# Reading a Mixed Surface: Designing a Helical Binder for a DUF4304 Protein

## The chemical problem

Our target was a bacterial DUF4304 domain-containing protein, and its binding site asks for two things at once. Aromatic and aliphatic side chains on its strands want greasy partners, while arginines, acids and exposed backbone around them want charge and hydrogen bonds. A binder has to put each kind of side chain in the right place.

Target sequence: MSTTAVSAQLRRQVDQWAKTWLTAKFSRLLELRAQDPGPFNYPIAAFSEWRGKAFYLNVQYRARSRKPEDDFVVRHTRMTLTGFGRLDLAYFRHTDRWFTVYRGLTTAECFREIEENEVFWPTT

We started from a 68-residue helical minibinder.

Starting binder: MIEVDEEEFDAIIAFFEEYADILPEGYGELYRQVLRSGGELTEEQDRLISRLVWRLGYPEERARRRAR

Co-folded model of the target and the binder:
Amino acid sequence: MSTTAVSAQLRRQVDQWAKTWLTAKFSRLLELRAQDPGPFNYPIAAFSEWRGKAFYLNVQYRARSRKPEDDFVVRHTRMTLTGFGRLDLAYFRHTDRWFTVYRGLTTAECFREIEENEVFWPTT
Amino acid sequence: MIEVDEEEFDAIIAFFEEYADILPEGYGELYRQVLRSGGELTEEQDRLISRLVWRLGYPEERARRRAR
């Protein structure tokens, strides 16, 4: 299998995992927050995207001001293709900096870490 | 343990102080723990700070600071 074919296969694997994971993780949370957001910013959407070799898991927030122009997106999780089917895994910290937790993971290792470690999905 | 530098630590403290009157229940204790830490945070503390930052603040000013 060529390097290009492996990369395309890996991207499809990540996309399919993300579709399933975000639905499972966020569908109920988004409903609950819409019903009872309190005086806080709250999540209104969760989605993924590729930007070049980097894959992001994002959350869109309704601002506590409730003005639509104040709504914002935070990219919480990043997986970066490093070649040969390997990924670097990072999360976005409150310091406005990315922190790379692990380098050179397989997709399975990345998925497990994201699913099991709350640093990758800080929204509740 | 997660280490934050002096500038980052000061920014965290300033955040807690700016939003002190609307901190969610239990976050007063987190603030005291962070003060005592001197800049070495557990993963749980770091995660809770992130959660708080996105619940209370994300003012236009933070976005402008990143753009500079």
């Amino acid at each position: 299998m060529s390097t290009t074919a492996v990369s395309a296969q890996l991207r499809r694997q990540v996309d399919q995992w993300a579709k399933t994971w975000l639905t499972a993780k966020f569908s109920r949370l988004l409903e609950l927050r819409a019903q009872d957001p309190g005086p806080f910013n709250y999540p209104i959407a969760a989605f993924s995207e590729w930007r070049g070799k980097a894959f992001y898991l994002n959350v869109q927030y309704r601002a506590r001001s409730r003005k639509p122009e104040d709504d914002f997106v935070v990219r919480h999780t990043r997986m970066t293709l490093t070649g040969f089917g390997r990924l670097d895994l990072a999360y976005f910290r409150h310091t406005d900096r990315w922190f790379t937790v692990y380098r050179g993971l397989t997709t399975a290792e990345c998925f497990r870490e994201i699913e099991e470690n709350e640093v990758f999905w800080p929204t509740t | 343990m997660i280490e934050v530098d002096e500038e980052e630590f000061d920014a965290i403290i300033a955040f807690f102080e700016e939003y002190a009157d609307i901190l969610p229940e239990g976050y007063g204790e987190l603030y005291r723990q962070v003060l005592r830490s001197g800049g070495e945070l557990t993963e749980e503390q770091d995660r809770l700070i992130s959660r708080l930052v996105w619940r209370l603040g994300y003012p236009e000013e933070r976005a402008r600071r990143r753009a500079r």

Helix 3 of the binder lay across the site. Its Trp54 sat against the target's Tyr61, Val74, His76, Phe92 and Pro122, while Arg47 and Arg51 reached the target's Glu118. Each design put two mutations on the current lead, and only a predicted improvement replaced it. All of this was modelled, the poses and the changes in binding alike; nothing was measured.

## Helix 3 and the edges around it

The first design carried V4Q and R51T. In terms of binding, the pair was predicted to be neither a gain nor a loss relative to the current lead, which stayed in place. Arg51, on helix 3, had formed a salt bridge with the target's Glu118, and its side chain had hydrogen-bonded to the backbone of Pro122. Thr51 only grazed Pro122 and Thr123. In the N-terminal loop, Gln4 gained a hydrogen bond to the target's Arg93, where Val4 had made slight contact. That new polar contact may have offset the lost charge pair.

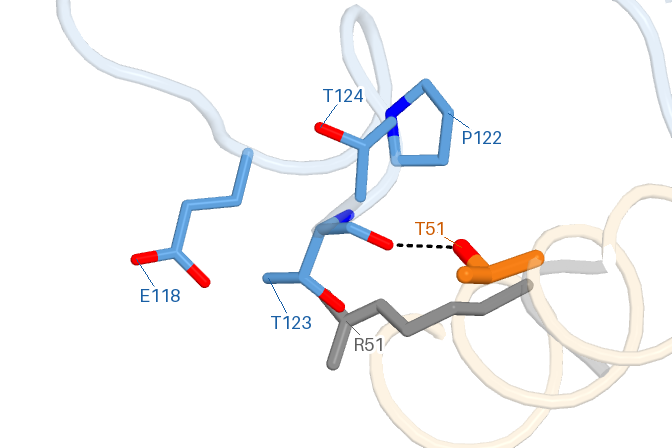
Close-up of R51T, with the old side chain in gray, the new one in orange and the target's Glu118, Pro122, Thr123 and Thr124 in blue. Only one of the repeated predictions is pictured each time, with dashes for its possible hydrogen bonds; the text counts only contacts that most of the models share.

Next came V4A with W54S. I'd call this pair a loser for binding the target, by prediction, so the lead did not change. Trp54 had covered a broad patch of the target, from Tyr61 to Pro122, and its backbone had hydrogen-bonded to Asn41. Neither Ser54 nor Ala4 was placed reliably in the model. The likely reason is size: serine is too small and too polar to replace an indole on a greasy surface.

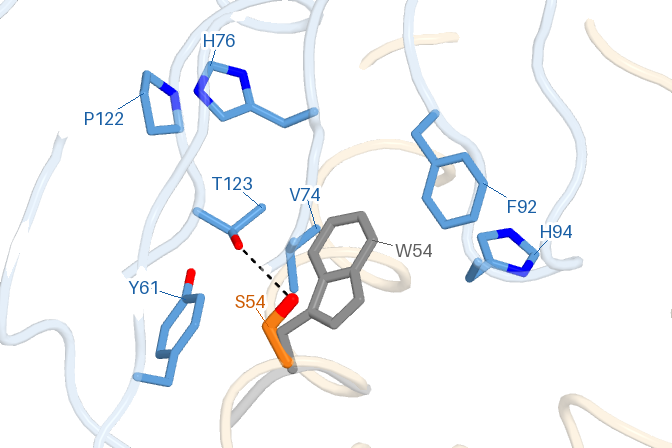
Close-up of W54S near the target's Tyr61, Val74, His76, Phe92, His94, Pro122 and Thr123.

We then tried E8L and Y58M. Carrying both, the binder was expected to form an interaction with the target weaker than that of the current lead, which we kept. On helix 1, Glu8 had paired with the target's Arg97 and rested on Thr95; Leu8 touched only His94 and Thr95, and lightly. In the loop after helix 3, Tyr58 had stacked against Phe72, whereas Met58 made scattered, weak contacts around Arg64 and Asp70. The backbone of Gly57 did gain a hydrogen bond to Asn41. I suspect the missing charge opposite Arg97 mattered, though the two mutations were never separated.

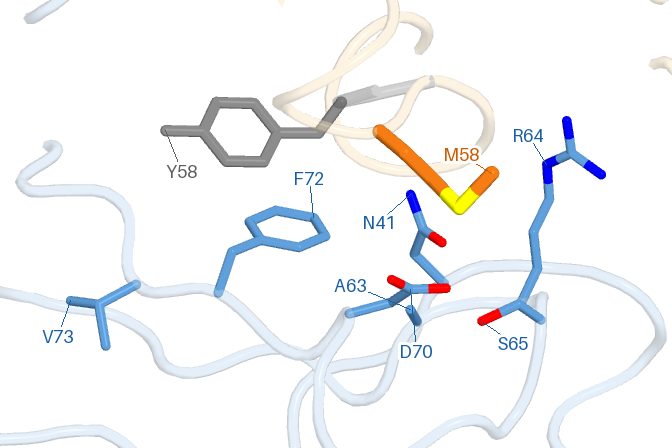
Close-up of Y58M, with the target's Asn41, Ala63, Arg64, Ser65, Asp70, Phe72 and Val73.

The following design paired W54S with R62H. In terms of binding, it was predicted to be a step backward from the current lead, and we set it aside. Ser54 again had no dependable position against the aromatic patch. Arg62, on helix 4, had formed a salt bridge with the target's Asp96, and His62 could not be placed with confidence either. Losing both a large hydrophobic group and a charge pair plausibly explains the result, but we can't divide the blame.

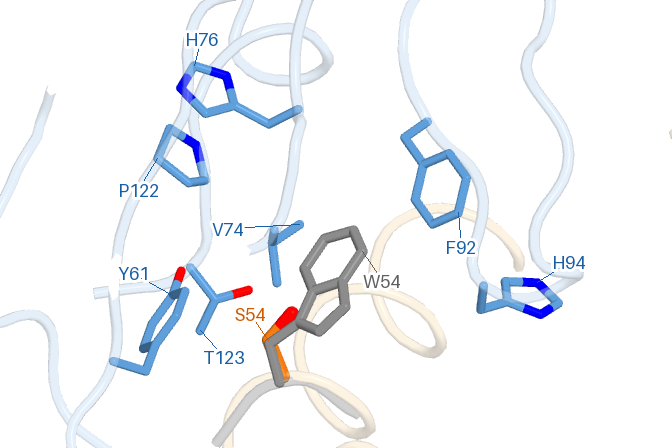
Close-up of W54S, with the target's Tyr61, Val74, His76, Phe92, His94, Pro122 and Thr123 around it.

## Around His94 and Val119

Here we changed I12L on helix 1 and R47M on helix 3. I'd call the pair neutral for binding the target, as far as the model can tell, and the lead stood. Leu12 met the target's His94 more lightly than Ile12 had. Met47 still lay along Glu118 and Val119, but Arg47's salt bridge with Glu118 was gone. Perhaps the retained hydrophobic contact made up for the missing charge.

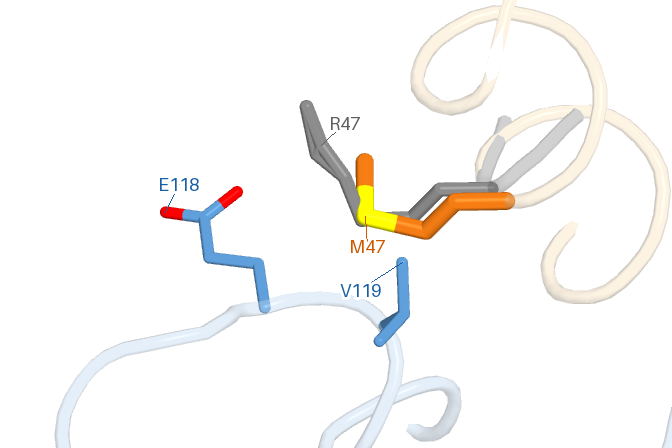
Close-up of R47M beside the target's Glu118 and Val119.

V53I and Y58N came next. Carrying them, the binder was predicted to form an interaction with the target that matched that of the current lead, so nothing was carried forward. Ile53 held the same contact with the target's His94 as Val53, as one might expect from two similar aliphatic side chains. Asn58 gave up Phe72 and met Asp70 only slightly. Gly57's backbone picked up a hydrogen bond to Asn41, while hydrogen bonds from Arg51 and Leu56 disappeared. The contacts don't tell us how these changes balanced.

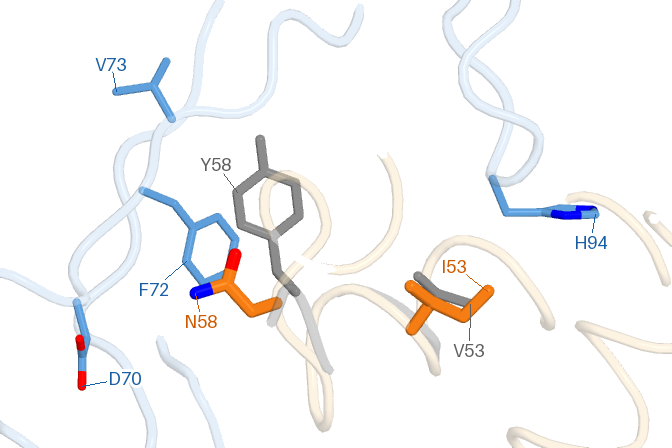
Close-up of Y58N and V53I, with the target's Asp70, Phe72, Val73 and His94.

Then we combined V4I with R47A. In terms of binding, this was predicted to be an improvement over the current lead, and both mutations were carried forward. Ala47 gave up the salt bridge with the target's Glu118 and kept its contact with Val119. Ile4 touched Arg93 as lightly as Val4 had. Elsewhere, Ile2 now rested on Phe99, Glu8 paired with Arg93, and Asp46 hydrogen-bonded to Tyr91. The smaller side chain at 47 may have let the helix settle more closely, but V4I came along too, so that remains a guess.

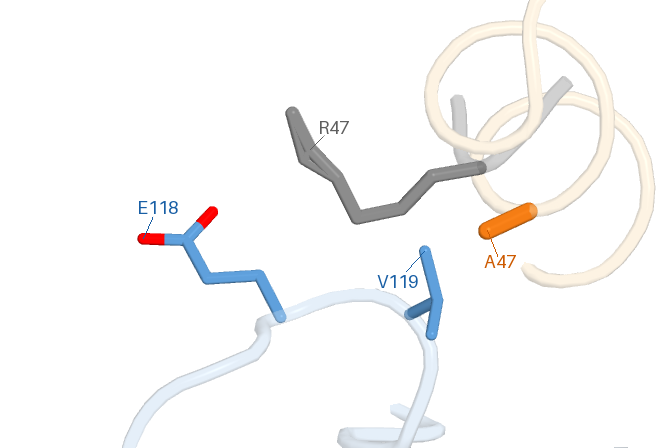
Close-up of R47A near the target's Glu118 and Val119.

## Position 54 and the aromatic strand

On that new lead we tried W54Y and Y58T. I'd call this a heavy loser for binding the target, on the model's estimate, and the lead was kept. Trp54 had been in contact with the target's Val74, His76, Phe92 and Pro122. Tyr58 had covered Phe72 and Val74 and hydrogen-bonded to Asp96. Neither replacement settled into a trustworthy position. Tyrosine's hydroxyl may fit poorly against so greasy a patch, though Y58T could have contributed just as much.

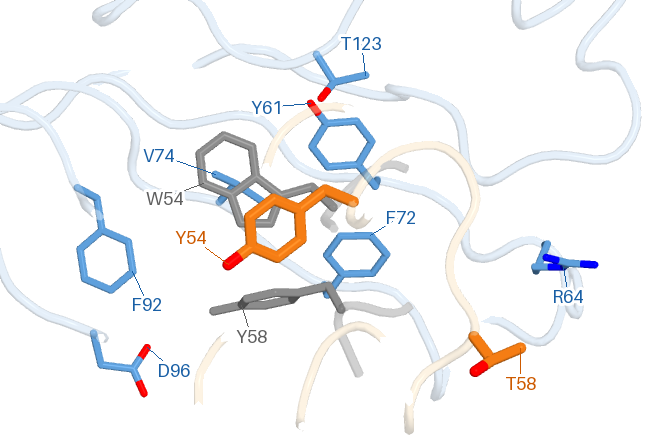
Close-up of W54Y and Y58T, with the target's Tyr61, Arg64, Phe72, Val74, Phe92, Asp96 and Thr123.

S50N and W54H followed. Carrying them, the binder was predicted to form an interaction with the target weaker than that of the current lead, which remained. Asn50 kept the side-chain hydrogen bond to the backbone of the target's His94 and added contact with Arg93. His54 kept its backbone hydrogen bond to Asn41 and touched Tyr61 and Val74, but lost His76, Phe92 and Pro122. Ile2 also left Phe99, and Glu8 lost its salt bridge with Arg93. Histidine is smaller and more polar than tryptophan, which probably hurt here.

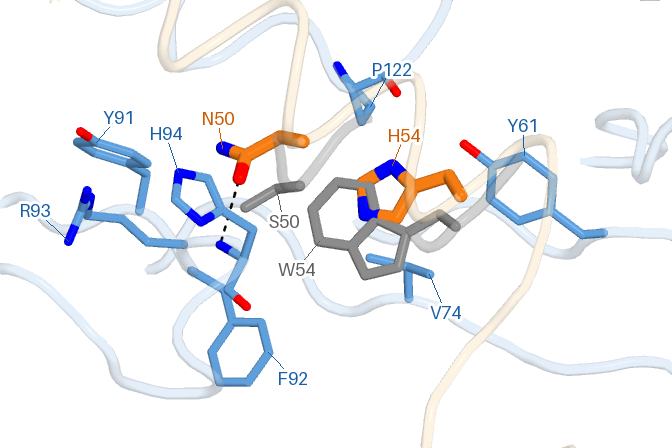
Close-up of W54H and S50N, with the target's Tyr61, Val74, Tyr91, Phe92, Arg93, His94 and Pro122.

The next design joined A47Y to W54Y. In terms of binding, it was predicted to be a long step backward from the current lead, so neither mutation stayed. Tyr47 reached the target's Glu118 and Val119. Tyr54 was placed this time, with its backbone bonded to Asn41, yet it covered only Tyr61 and Val74. Asp5 gained a salt bridge with Arg97, while Tyr58 lost Phe72. A bulky residue at 47 and a polar hydroxyl at 54 may both have been unwelcome; this design can't say which weighed more.

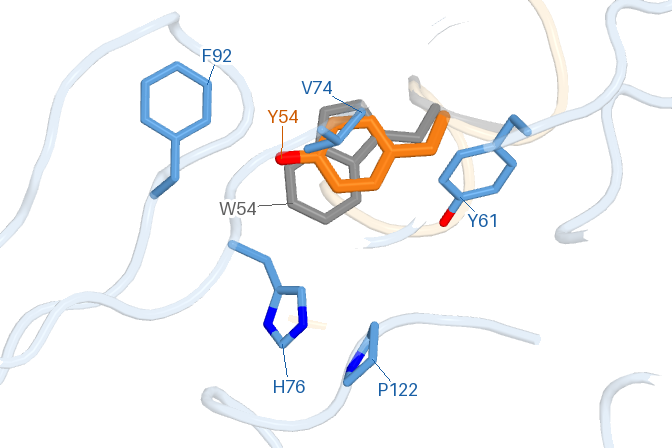
Close-up of W54Y, with the target's Tyr61, Val74, His76, Phe92 and Pro122.

## The polar rim, the strand center and helix 4

We moved to E8Q and R51A. I'd call the pair a loser for binding the target, again by prediction, and the lead was unchanged. Gln8 still sat on the target's Thr95 but, being neutral, gave up Glu8's salt bridge with Arg93. Arg51's side chain had hydrogen-bonded to the backbone of Glu118 and Trp121 and lain on Pro122; Ala51 brushed only Thr124. Alanine has no polar group to offer that backbone, a likely part of the loss.

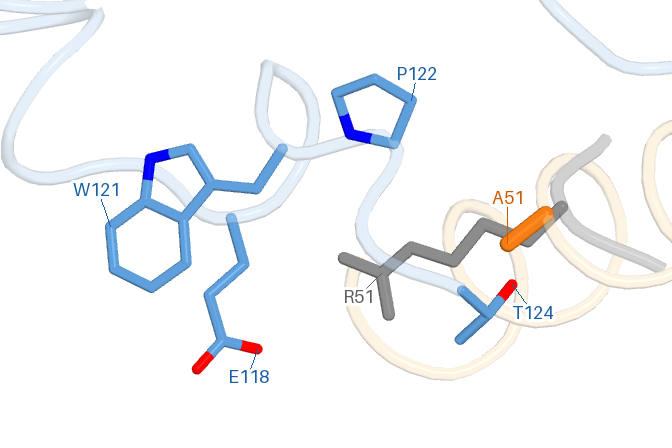
Close-up of R51A, with the target's Glu118, Trp121, Pro122 and Thr124.

E43I and W54F were tried together. Carrying them, the binder was predicted to form an interaction with the target stronger than that of the current lead, and this became the new one. Glu43 had touched Phe99 alone; Ile43 covered Phe99, Val101 and Val119. Phe54 kept Val74, Phe92 and the backbone hydrogen bond to Asn41, while giving up His76 and Pro122. Arg62 exchanged its salt bridge with Asp96 for a side-chain hydrogen bond to the backbone of Val73. Swapping an acid for an aliphatic group on a hydrophobic patch is the plausible gain, but W54F was not tested alone.

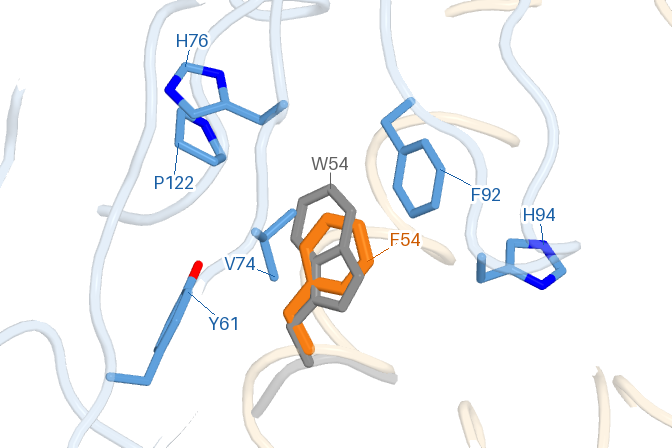
Close-up of W54F, with the target's Tyr61, Val74, His76, Phe92, His94 and Pro122.

On helix 4 we tried R65D and R66K. In terms of binding, the pair was predicted to be a steep step backward from the current lead, and it was dropped. Arg66 had held a salt bridge with the target's Asp96, and Arg65 had lightly touched His94 and Thr95. Neither Asp65 nor Lys66 kept a lasting contact, even though Arg62 regained its salt bridge with Asp96. Placing a negative charge near that aspartate probably worked against binding.

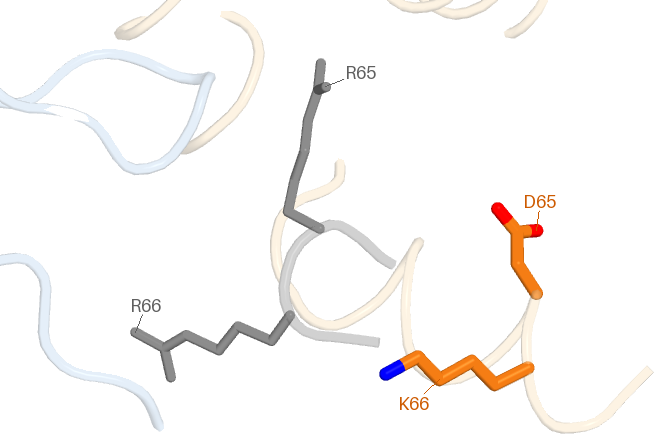
R66K and R65D, with the old binder laid onto the new pose and no target residue close enough to be drawn.

## The middle of helix 3 and its far end

I43M and I49S came next. I'd call them a loser for binding the target, in the model's view, and the lead stayed. Met43 kept the target's Phe99 and Val101 but lost Val119. Ile49 had rested firmly on His94, and Ser49 made only passing contact, although Phe54 moved onto that histidine. The shared theme is lost hydrophobic contact, a reasonable but unseparated explanation.

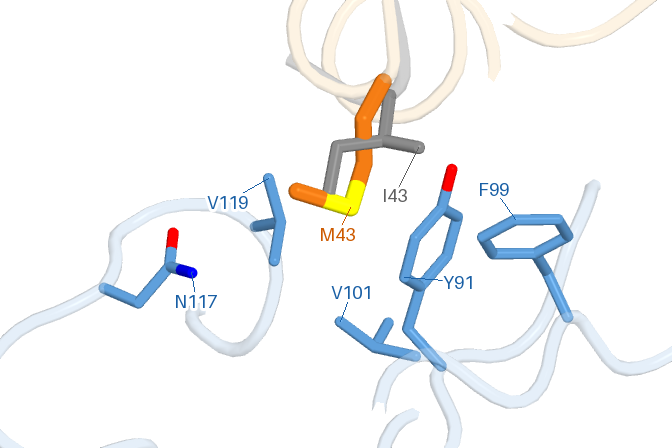
Close-up of I43M, with the target's Tyr91, Phe99, Val101, Asn117 and Val119.

We then made E44L and R51N. Carrying both, the binder was predicted to form an interaction with the target stronger than that of the current lead, so both were carried forward. Glu44 had scarcely met Val119; Leu44 covered it and Glu118. Asn51 kept a side-chain hydrogen bond to the backbone of Trp121 and the contact with Pro122, losing only the bond to Glu118's backbone. A greasy side chain beside Val119 probably helped, though the two mutations share the credit.

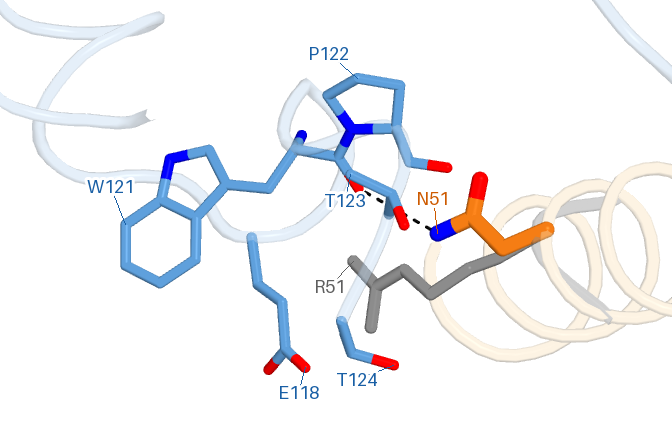
Close-up of R51N, with the target's Glu118, Trp121, Pro122, Thr123 and Thr124.

R55M and E61F were made on that lead. In terms of binding, they were predicted to be a step backward from it, and they were not kept. Arg55 had sat near the target's Arg33, a like charge, with backbone hydrogen bonds to Asn41. Met55 gained contact with Phe40 and Thr124 but kept only one of those bonds. Phe61 added contact with His94, and Arg66 lost its contact with Asp96. New greasy contacts did not bring a better prediction, and the contacts alone don't really explain why.

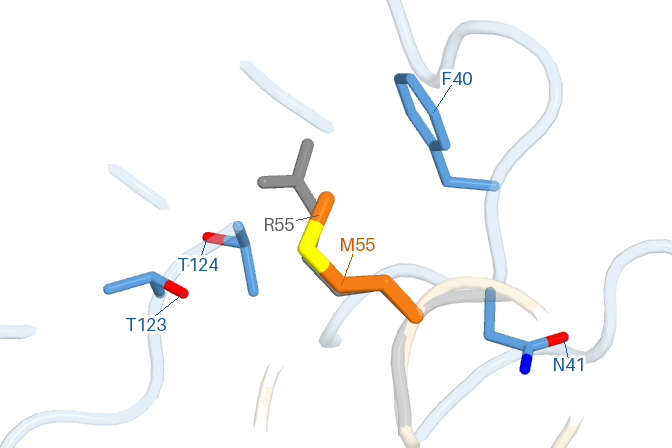
Close-up of R55M, with the target's Phe40, Asn41, Thr123 and Thr124.

## The binder we ended with

The best design overall was the lead carrying V4I, E43I, E44L, R47A, R51N and W54F. It was predicted to bind far better than the starting binder, with a confidently modelled interface.

Final binder: MIEIDEEEFDAIIAFFEEYADILPEGYGELYRQVLRSGGELTILQDALISNLVFRLGYPEERARRRAR

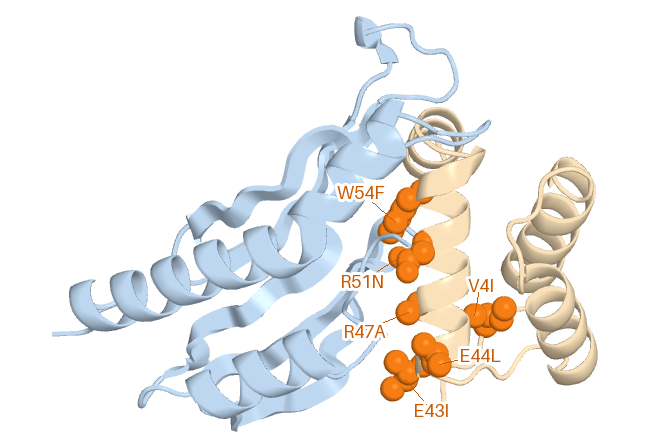
The whole final complex, with the target in pale blue, the binder in pale orange and the side chains that differ from the start as orange spheres.

## What this target wants from a binder

The predictions favor a greasy stripe along helix 3. Positions 43 and 44 suited Ile and Leu facing the target's Phe99 and Val119, and position 47 did best with a small Ala; Tyr there appeared only in a much weaker design. Position 54 wants a large, nonpolar aromatic. Trp and Phe served in successive leads, while every design with Ser, His or Tyr fell behind, always with a second mutation present.

Around that stripe, the predictions favor polar groups with a specific partner. At 51, Asn kept a bond to the target's backbone in an improved design, Thr came out even, and Ala fell behind. Glu8 faces target arginines, and both designs that neutralized it lost ground. Arg62, Arg65 and Arg66 suit the side near Asp96, where an added acid looks unwise.

Keep an aliphatic residue at 49 against His94; positions 12 and 53 tolerated close aliphatic swaps. Tyr58 covers Phe72 and is a sensible default, though Asn58 came out even beside V53I. Since mutations always traveled in pairs, treat each of these as a strong hint to test alone.